The target is the Bms1-type G domain of human ribosome biogenesis protein BMS1 homolog.

Target sequence: PPPIVVVVMGPPKVGKSTLIQCLIRNFTRQKLTEIRGPVTIVSGKKRRLTIIECGCDINMMIDLAKVADLVLMLIDASFGFEMETFEFLNICQVHGFPKIMGVLTHLDSFKHNKQLKKTKKRLKHRFWTEVYPGAKLFYLSGMVHGEYQNQEIHNLGRFITVMKFR

Starting minibinder sequence: PEKLTRAERREKREEILAMVREEIADLAPDKRERVLEVVQEFFDAGMAHPRTIILIDEDADDENGRRKVVVINLPALGPLDN

The two are predicted to dock like this:
């Protein structure tokens, strides 16, 4: 069967490359430094997984929206929904929605827990309104030494691998 | 990337295949076949962008208990030169 295509989308500096490297480290149980372009992971008899970082180019967004089985939509919680996010969602409205999972980043930028909780609630409601009800939203609580928390990445990776696709 | 003639592109494909076969020589035949399928898909797609293949050998760990992986970096080729 063809590989599952996972597209990682979001505005610049939202954490796309870091997330991809964390996922690869989670799957391989080691840090790999020479990763270039789309990554195809082949493991045993499991269905192959191709991970592609989506840049901010509109043509790339269109091309990837048409081929994605799953989109990881990264949203900087301190900024909320940005122009690139709305552009990608508009493309999906025209060409059809792939499965979309939201990933909130920069949650460690909040100084007060009350503000953090309010923002998470607001963005979750907004995410369901803009994408579709019931779409999964993951939270990345912060980075230590430039890497996301191992348990959070493990949970995300496991969710991706158990999802059902055609 | 520099524009390449059809002959130059064919030669580059053969160079890539030779490199891949050397990198996977120690793998079991079924695992080698799986990697070569991805390389052929990369060729069929036109080789316009680099790609990384990560094969995870679930049947073997290295000496430190890490999963044994083979990482293959496939270079982009330039556009066809007319």
């Amino acid at each position: 069967p063809p590989p599952i295509v996972v597209v990682v989308m979001g505005p610049p500096k939202v954490g796309k490359s870091t997330l991809i490297q964390c996922l690869i480290r989670n799957f391989t149980r080691q840090k790999l430094t020479e990763i270039r372009g789309p990554v195809t992971i082949v493991s045993g008899k499991k269905r192959r997984l191709t991970i592609i970082e989506c840049g901010c180019d509109i043509n790339m967004m269109i091309d990837l929206a048409k081929v994605a089985d799953l989109v990881l939509m990264l949203i900087d919680a301190s900024f909320g929904f940005e122009m690139e996010t709305f552009e990608f969602l508009n493309i999906c409205q025209v060409h059809g929605f792939p499965k979309i999972m939201g990933v909130l980043t920069h949650l460690d930028s909040f100084k007060h827990n009350k503000q953090l909780k309010k923002t998470k609630k607001r963005l979750k409601h907004r995410f369901w309104t803009e994408v579709y009800p019931g779409a999964k939203l993951f939270y990345l609580s912060g980075m230590v030494h430039g890497e996301y928390q191992n348990q959070e990445i493990h949970n995300l990776g496991r969710f991706i691998t158990v999802m059902k696709f055609r | 990337p520099e524009k390449l003639t059809r002959a130059e592109r064919r030669e580059k494909r053969e160079e890539i295949l030779a490199m891949v076969r050397e990198e996977i020589a120690d793998l079991a035949p079924d695992k080698r076949e799986r990697v070569l399928e991805v390389v052929q898909e990369f060729f069929d797609a036109g080789m316009a962008h680099p790609r990384t293949i990560i094969l995870i050998d679930e049947d073997a760990d290295d000496e430190n208990g890490r999963r044994k992986v083979v990482v293959i970096n496939l270079p982009a080729l330039g556009p066809l030169d007319n």

All structures and binding outcomes here are computed predictions, not measurements.

Is P50S/I54W/E58Q/N73R predicted to make the starting binder bind better? Its strand residue Ile54 pairs with the target backbone and packs against target Ile24, Leu32 and Val39. Glu58 contacts target Ser43 and Lys46, while Pro50 and Asn73 only graze the surface.

Result: No, predicted binding is far worse, and the start remains the reference. No reliable pose emerges. Tryptophan may be too bulky for the Ile54 site, though any of the substitutions could contribute.

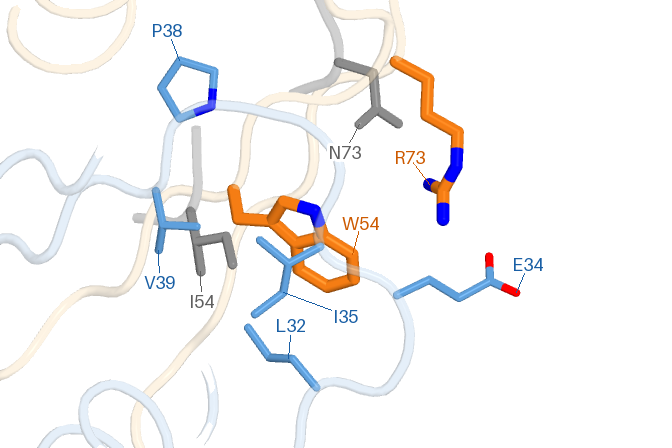
I54W and N73R near target Leu32, Glu34 and Val39, with the old binder overlaid on the new pose (old side chains gray, new orange, target blue). The close-ups each come from a single predicted structure, whose polar contacts are dashed; the text goes by what most predictions agree on, which may be fewer bonds.

Does R51A/P79V damage the interface? Binder Arg51, on the first strand, lightly brushes target Arg36, Pro38 and Thr40; loop residue Pro79 makes no lasting contact.

Result: No, predicted binding benefits, and this mutant becomes the reference. Ala51 still brushes Arg36 and Pro38, and Val79 stays off the interface. Removing a positive charge near target Arg36 may help, but neither substitution is tested alone.

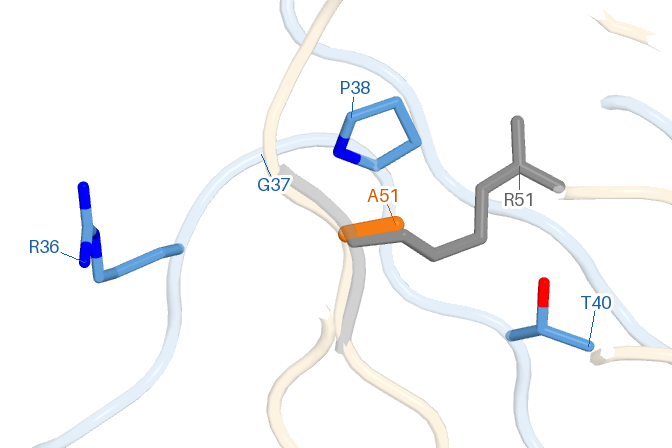
R51A beside target Arg36, Gly37, Pro38 and Thr40.

Does F42K/A76S help or harm binding? Neither Phe42, on the binder's second helix, nor its loop residue Ala76 consistently touches the target.

Result: Neither, really: predicted binding is about the same, and the reference stands. Lys42 hydrogen-bonds to target Thr40 and binder Asp61 gains a salt bridge to target Arg29, but lost packing against target Ser43 may offset these gains.

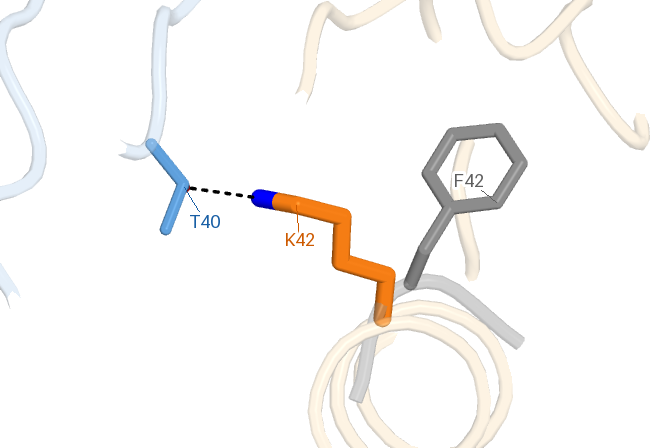
F42K beside target Thr40.

How does F42K/D44A look for binding? Phe42 and Asp44 both sit on the binder's second helix without steadily engaging the target.

Result: Poor; predicted binding deteriorates, and the mutant is dropped. Lys42 again bonds to target Thr40 and Ala44 makes no contact. Binder Arg34 trades hydrogen bonds to the backbone of target Gly44 and Lys46 for one to Ser43, possibly an unfavorable exchange.

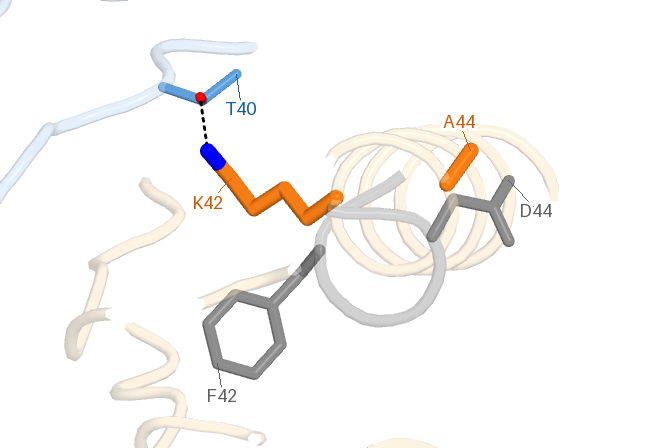
F42K and D44A with target Thr40.

What consequence does E37Q/I53Q/R66S/V69Q have for binding? Binder Val69, on the second strand, rests against target Thr28 and Gln30. Helical Glu37 skims target Arg48, strand residue Ile53 skims target Thr40 and Val42, and loop residue Arg66 has no regular partner.

Result: Predicted binding becomes much weaker, so the reference is kept. The binder cannot be placed with confidence. Putting polar glutamines at two positions held by β-branched hydrophobic residues may undermine its strands.

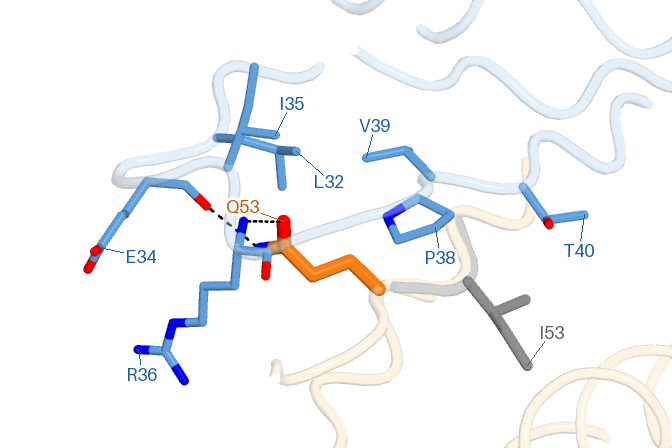
I53Q with target residues including Pro38, Val39 and Thr40.

Say we build V38M/A51D/E58Q/V69I into the binder: gain, loss or no real change? Helical Val38 packs against target Thr40, Ala51 grazes target Arg36 and Pro38, Glu58 forms a salt bridge with target Lys46, and Val69 meets target Thr28 and Gln30.

Result: A large predicted loss, and nothing is carried forward. Without a dependable pose, contacts cannot explain it. Both mutants containing E58Q fare badly, which suggests, without proving, that the salt bridge matters.

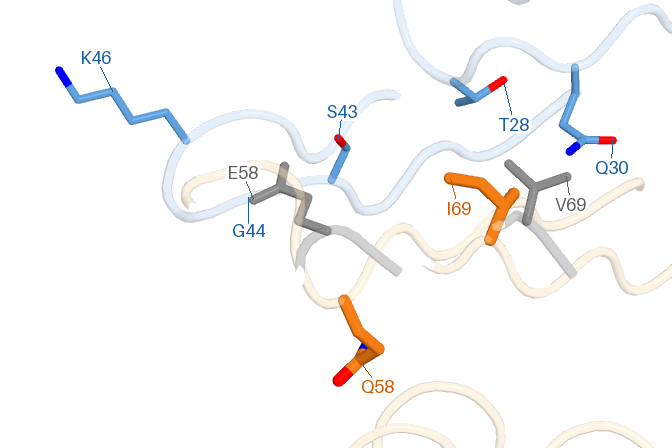
V69I and E58Q near target Thr28, Gln30, Ser43 and Lys46.

Is A45G/L55F expected to improve binding? Binder Ala45 lies in the second helix, off the interface, and Leu55, in the first strand, leans on target Val42.

Result: No, it is predicted to bind worse, and the reference stays. Phe55 keeps the Val42 contact, but among other shifts binder Val38 moves from target Thr40 to Arg48, and binder Thr52 leaves target Ile35. Glycine may loosen the helix, although its effect is not isolated.

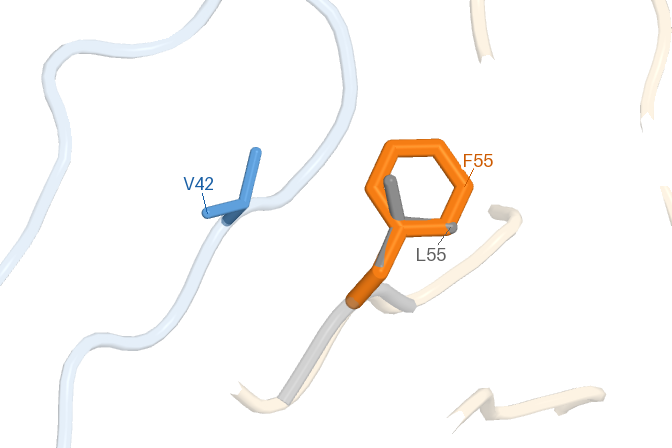
L55F beside target Val42.

Would D44A/L55F/D61E/R67P damage the interface? Binder Arg67, on the second strand, hydrogen-bonds with target Phe27 and Gln30 but lies against the like-charged target Arg29. Leu55 touches target Val42; Asp44 and loop residue Asp61 have no steady partners.

Result: No, predicted binding benefits, and all four substitutions enter the reference. Phe55 stays on Val42, Ala44, Glu61 and Pro67 make no stable contact, and binder Ile54 gains packing against target Thr28. Since D44A and L55F each appear in a poorer mutant, relief of repulsion with Arg29 is a plausible, unproven explanation.

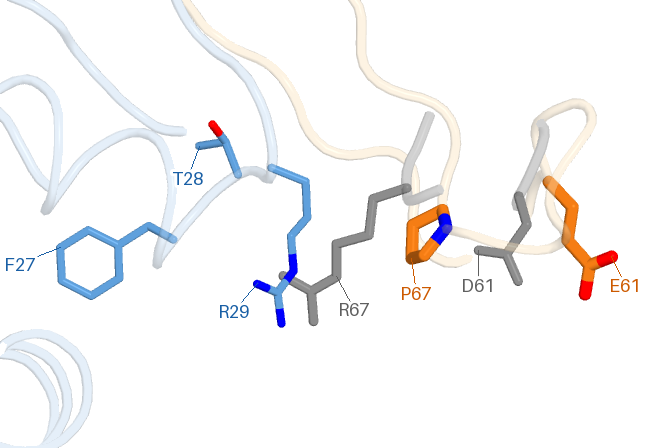
R67P and D61E near target Phe27, Thr28 and Arg29.

Is V38Q/F42Y helpful or harmful? On the binder's second helix, Val38 now contacts target Thr40 and Arg48, while Phe42 remains unengaged.

Result: Neither; predicted binding holds roughly level, and the reference is retained. Gln38 packs against target Thr40 and Val42 and hydrogen-bonds to Arg48, while Tyr42 finds no partner. The new bond may only repay the cost of stripping water from the amide.

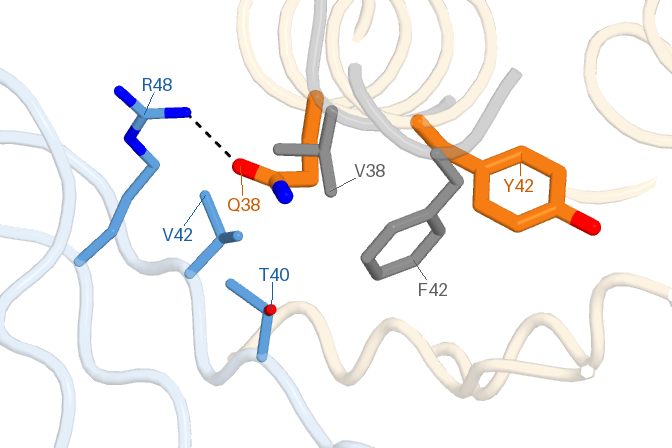
V38Q and F42Y near target Thr40, Val42 and Arg48.

What is the outlook for R34Y/V38E/T52L/I53Y? Binder Arg34 reaches from the second helix to the backbone of target Ser43 and Gly44, and Val38 meets target Thr40 and Arg48. In the first strand, Thr52 pairs with target Pro38 and Thr40 and touches Val39, while Ile53 makes only glancing contact.

Result: Very poor; predicted binding falls sharply, and the mutant is set aside. No trustworthy pose remains. Losing the arginine's hydrogen bonds or two β-branched strand residues could be responsible.

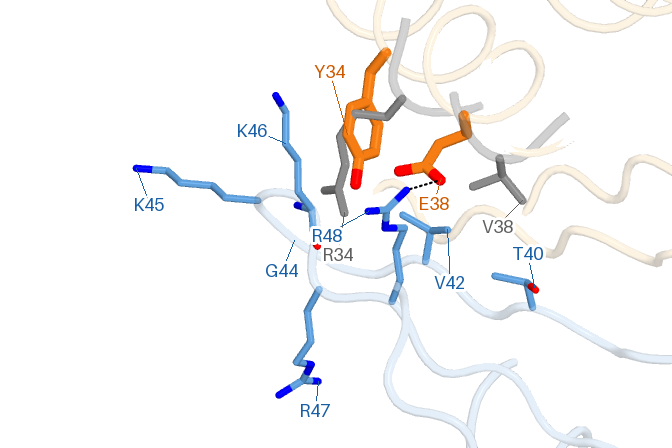
R34Y and V38E near target Thr40, Val42, Gly44, Lys46 and Arg48.

What does V38N/F55I do to binding? Binder Val38 sits against target Thr40 and Arg48, and Phe55 covers target Val42.

Result: Predicted binding becomes weaker, leaving the reference in place. Asn38 hydrogen-bonds to Arg48 but no longer packs against Thr40, and Ile55 hardly reaches Val42. Thinner packing over the target strand is a likely cause.

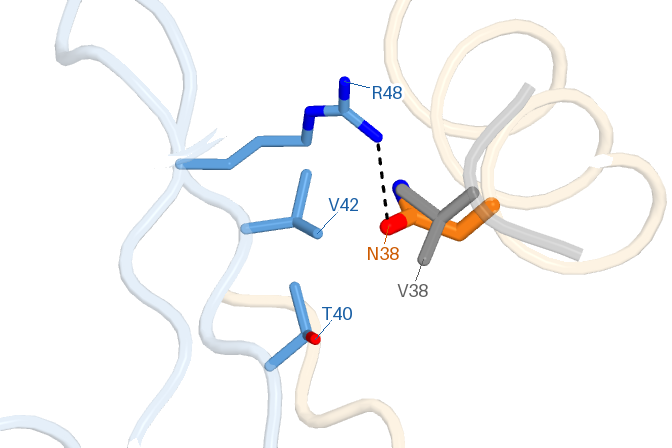
V38N near target Thr40, Val42 and Arg48.

Suppose F42K/A76S goes into the current reference: gain, loss or no real change? Binder Phe42 and Ala76 still lack consistent target contacts.

Result: A slight predicted gain, making this the new reference. Lys42 hydrogen-bonds to target Thr40, Ser76 remains free, and binder Thr52 recovers contacts with target Ile35 and Arg36. The same pair is neutral in the earlier background, so the small benefit may come from restoring those contacts.

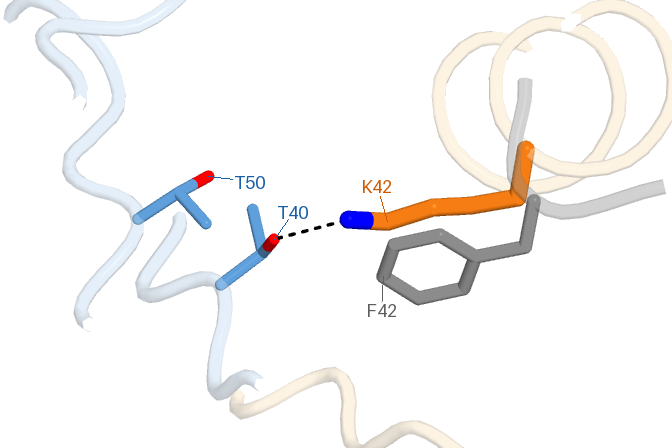
F42K near target Thr40 and Thr50.

Does K42M/P67N improve predicted binding? Binder Lys42 bonds to target Thr40, and Pro67, in this reference, rests on target Arg29 with a backbone hydrogen bond to Gln30.

Result: No, predicted binding stays about the same, and the reference is unchanged. Met42 packs against Thr40, while Asn67 makes no lasting contact. Packing may stand in for the lysine's hydrogen bond, and position 67 seems not to need proline specifically.

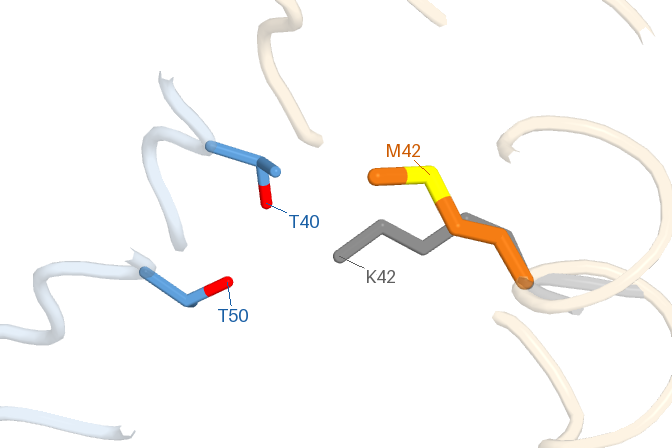
K42M near target Thr40 and Thr50.

Does K42S/T52K damage the interface? Binder Lys42 bonds to target Thr40, while Thr52 packs against target Ile35 and pairs with the backbone of Arg36, Pro38 and Thr40.

Result: Yes, predicted binding suffers greatly, and the reference stands. The pose shifts: Ser42 just grazes target Pro3, and Lys52 lies against target Leu32 and Val39, losing Ile35 and Arg36. Binder Ile54 and Ile56 lose packing on target Leu32 and Ile41, respectively. A long, charged side chain probably suits this hydrophobic patch poorly, though K42S may contribute.

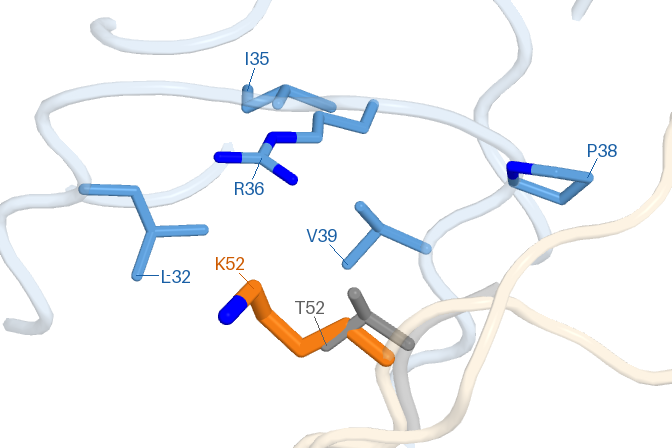
T52K among target Leu32, Ile35, Arg36, Pro38 and Val39.

The best design overall carries F42K/D44A/R51A/L55F/D61E/R67P/A76S/P79V and is predicted to bind far better than the start.

Its sequence: PEKLTRAERREKREEILAMVREEIADLAPDKRERVLEVVQEKFAAGMAHPATIIFIDEDAEDENGRPKVVVINLPSLGVLDN

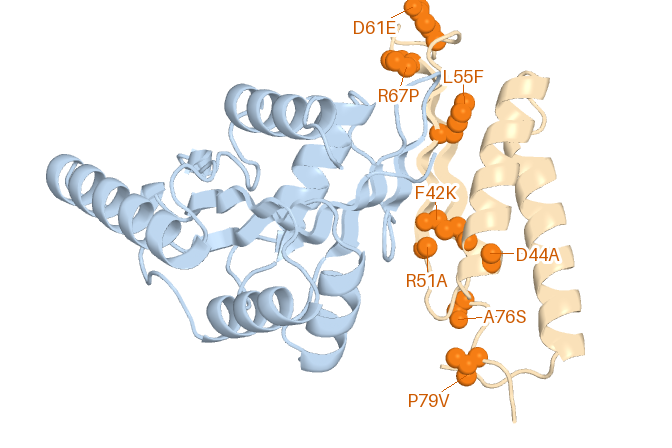
The whole final complex, with the target pale blue, the binder pale orange and side chains that differ from the start as orange spheres.

The predictions favor a binder strand that pairs with the target backbone from Arg36 to Val42. Binder Thr52, Ile54 and Ile56 carry this pairing, setting β-branched side chains against target Ile35, Leu32, Val39 and Ile41, while leucine or phenylalanine at position 55 covers target Val42. Binder Val69 and Val71 add packing on target Gln30 and Leu32.

Around that core, binder Glu41 and Glu58 supply negative charge for target Arg48 and Lys46, and binder Arg34 lies on target Val42. Binder position 38 accepts valine or glutamine, and position 42 reaches target Thr40 with lysine or methionine. Uncharged residues appear preferable at binder positions 51 and 67, beside target Arg36 and Arg29.

The predictions argue against larger residues at binder positions 52 and 54, replacing Ile53 or Val69, neutralizing Glu58 and placing glycine in the second helix. Each of these cautions is inferred from substitutions made in combination.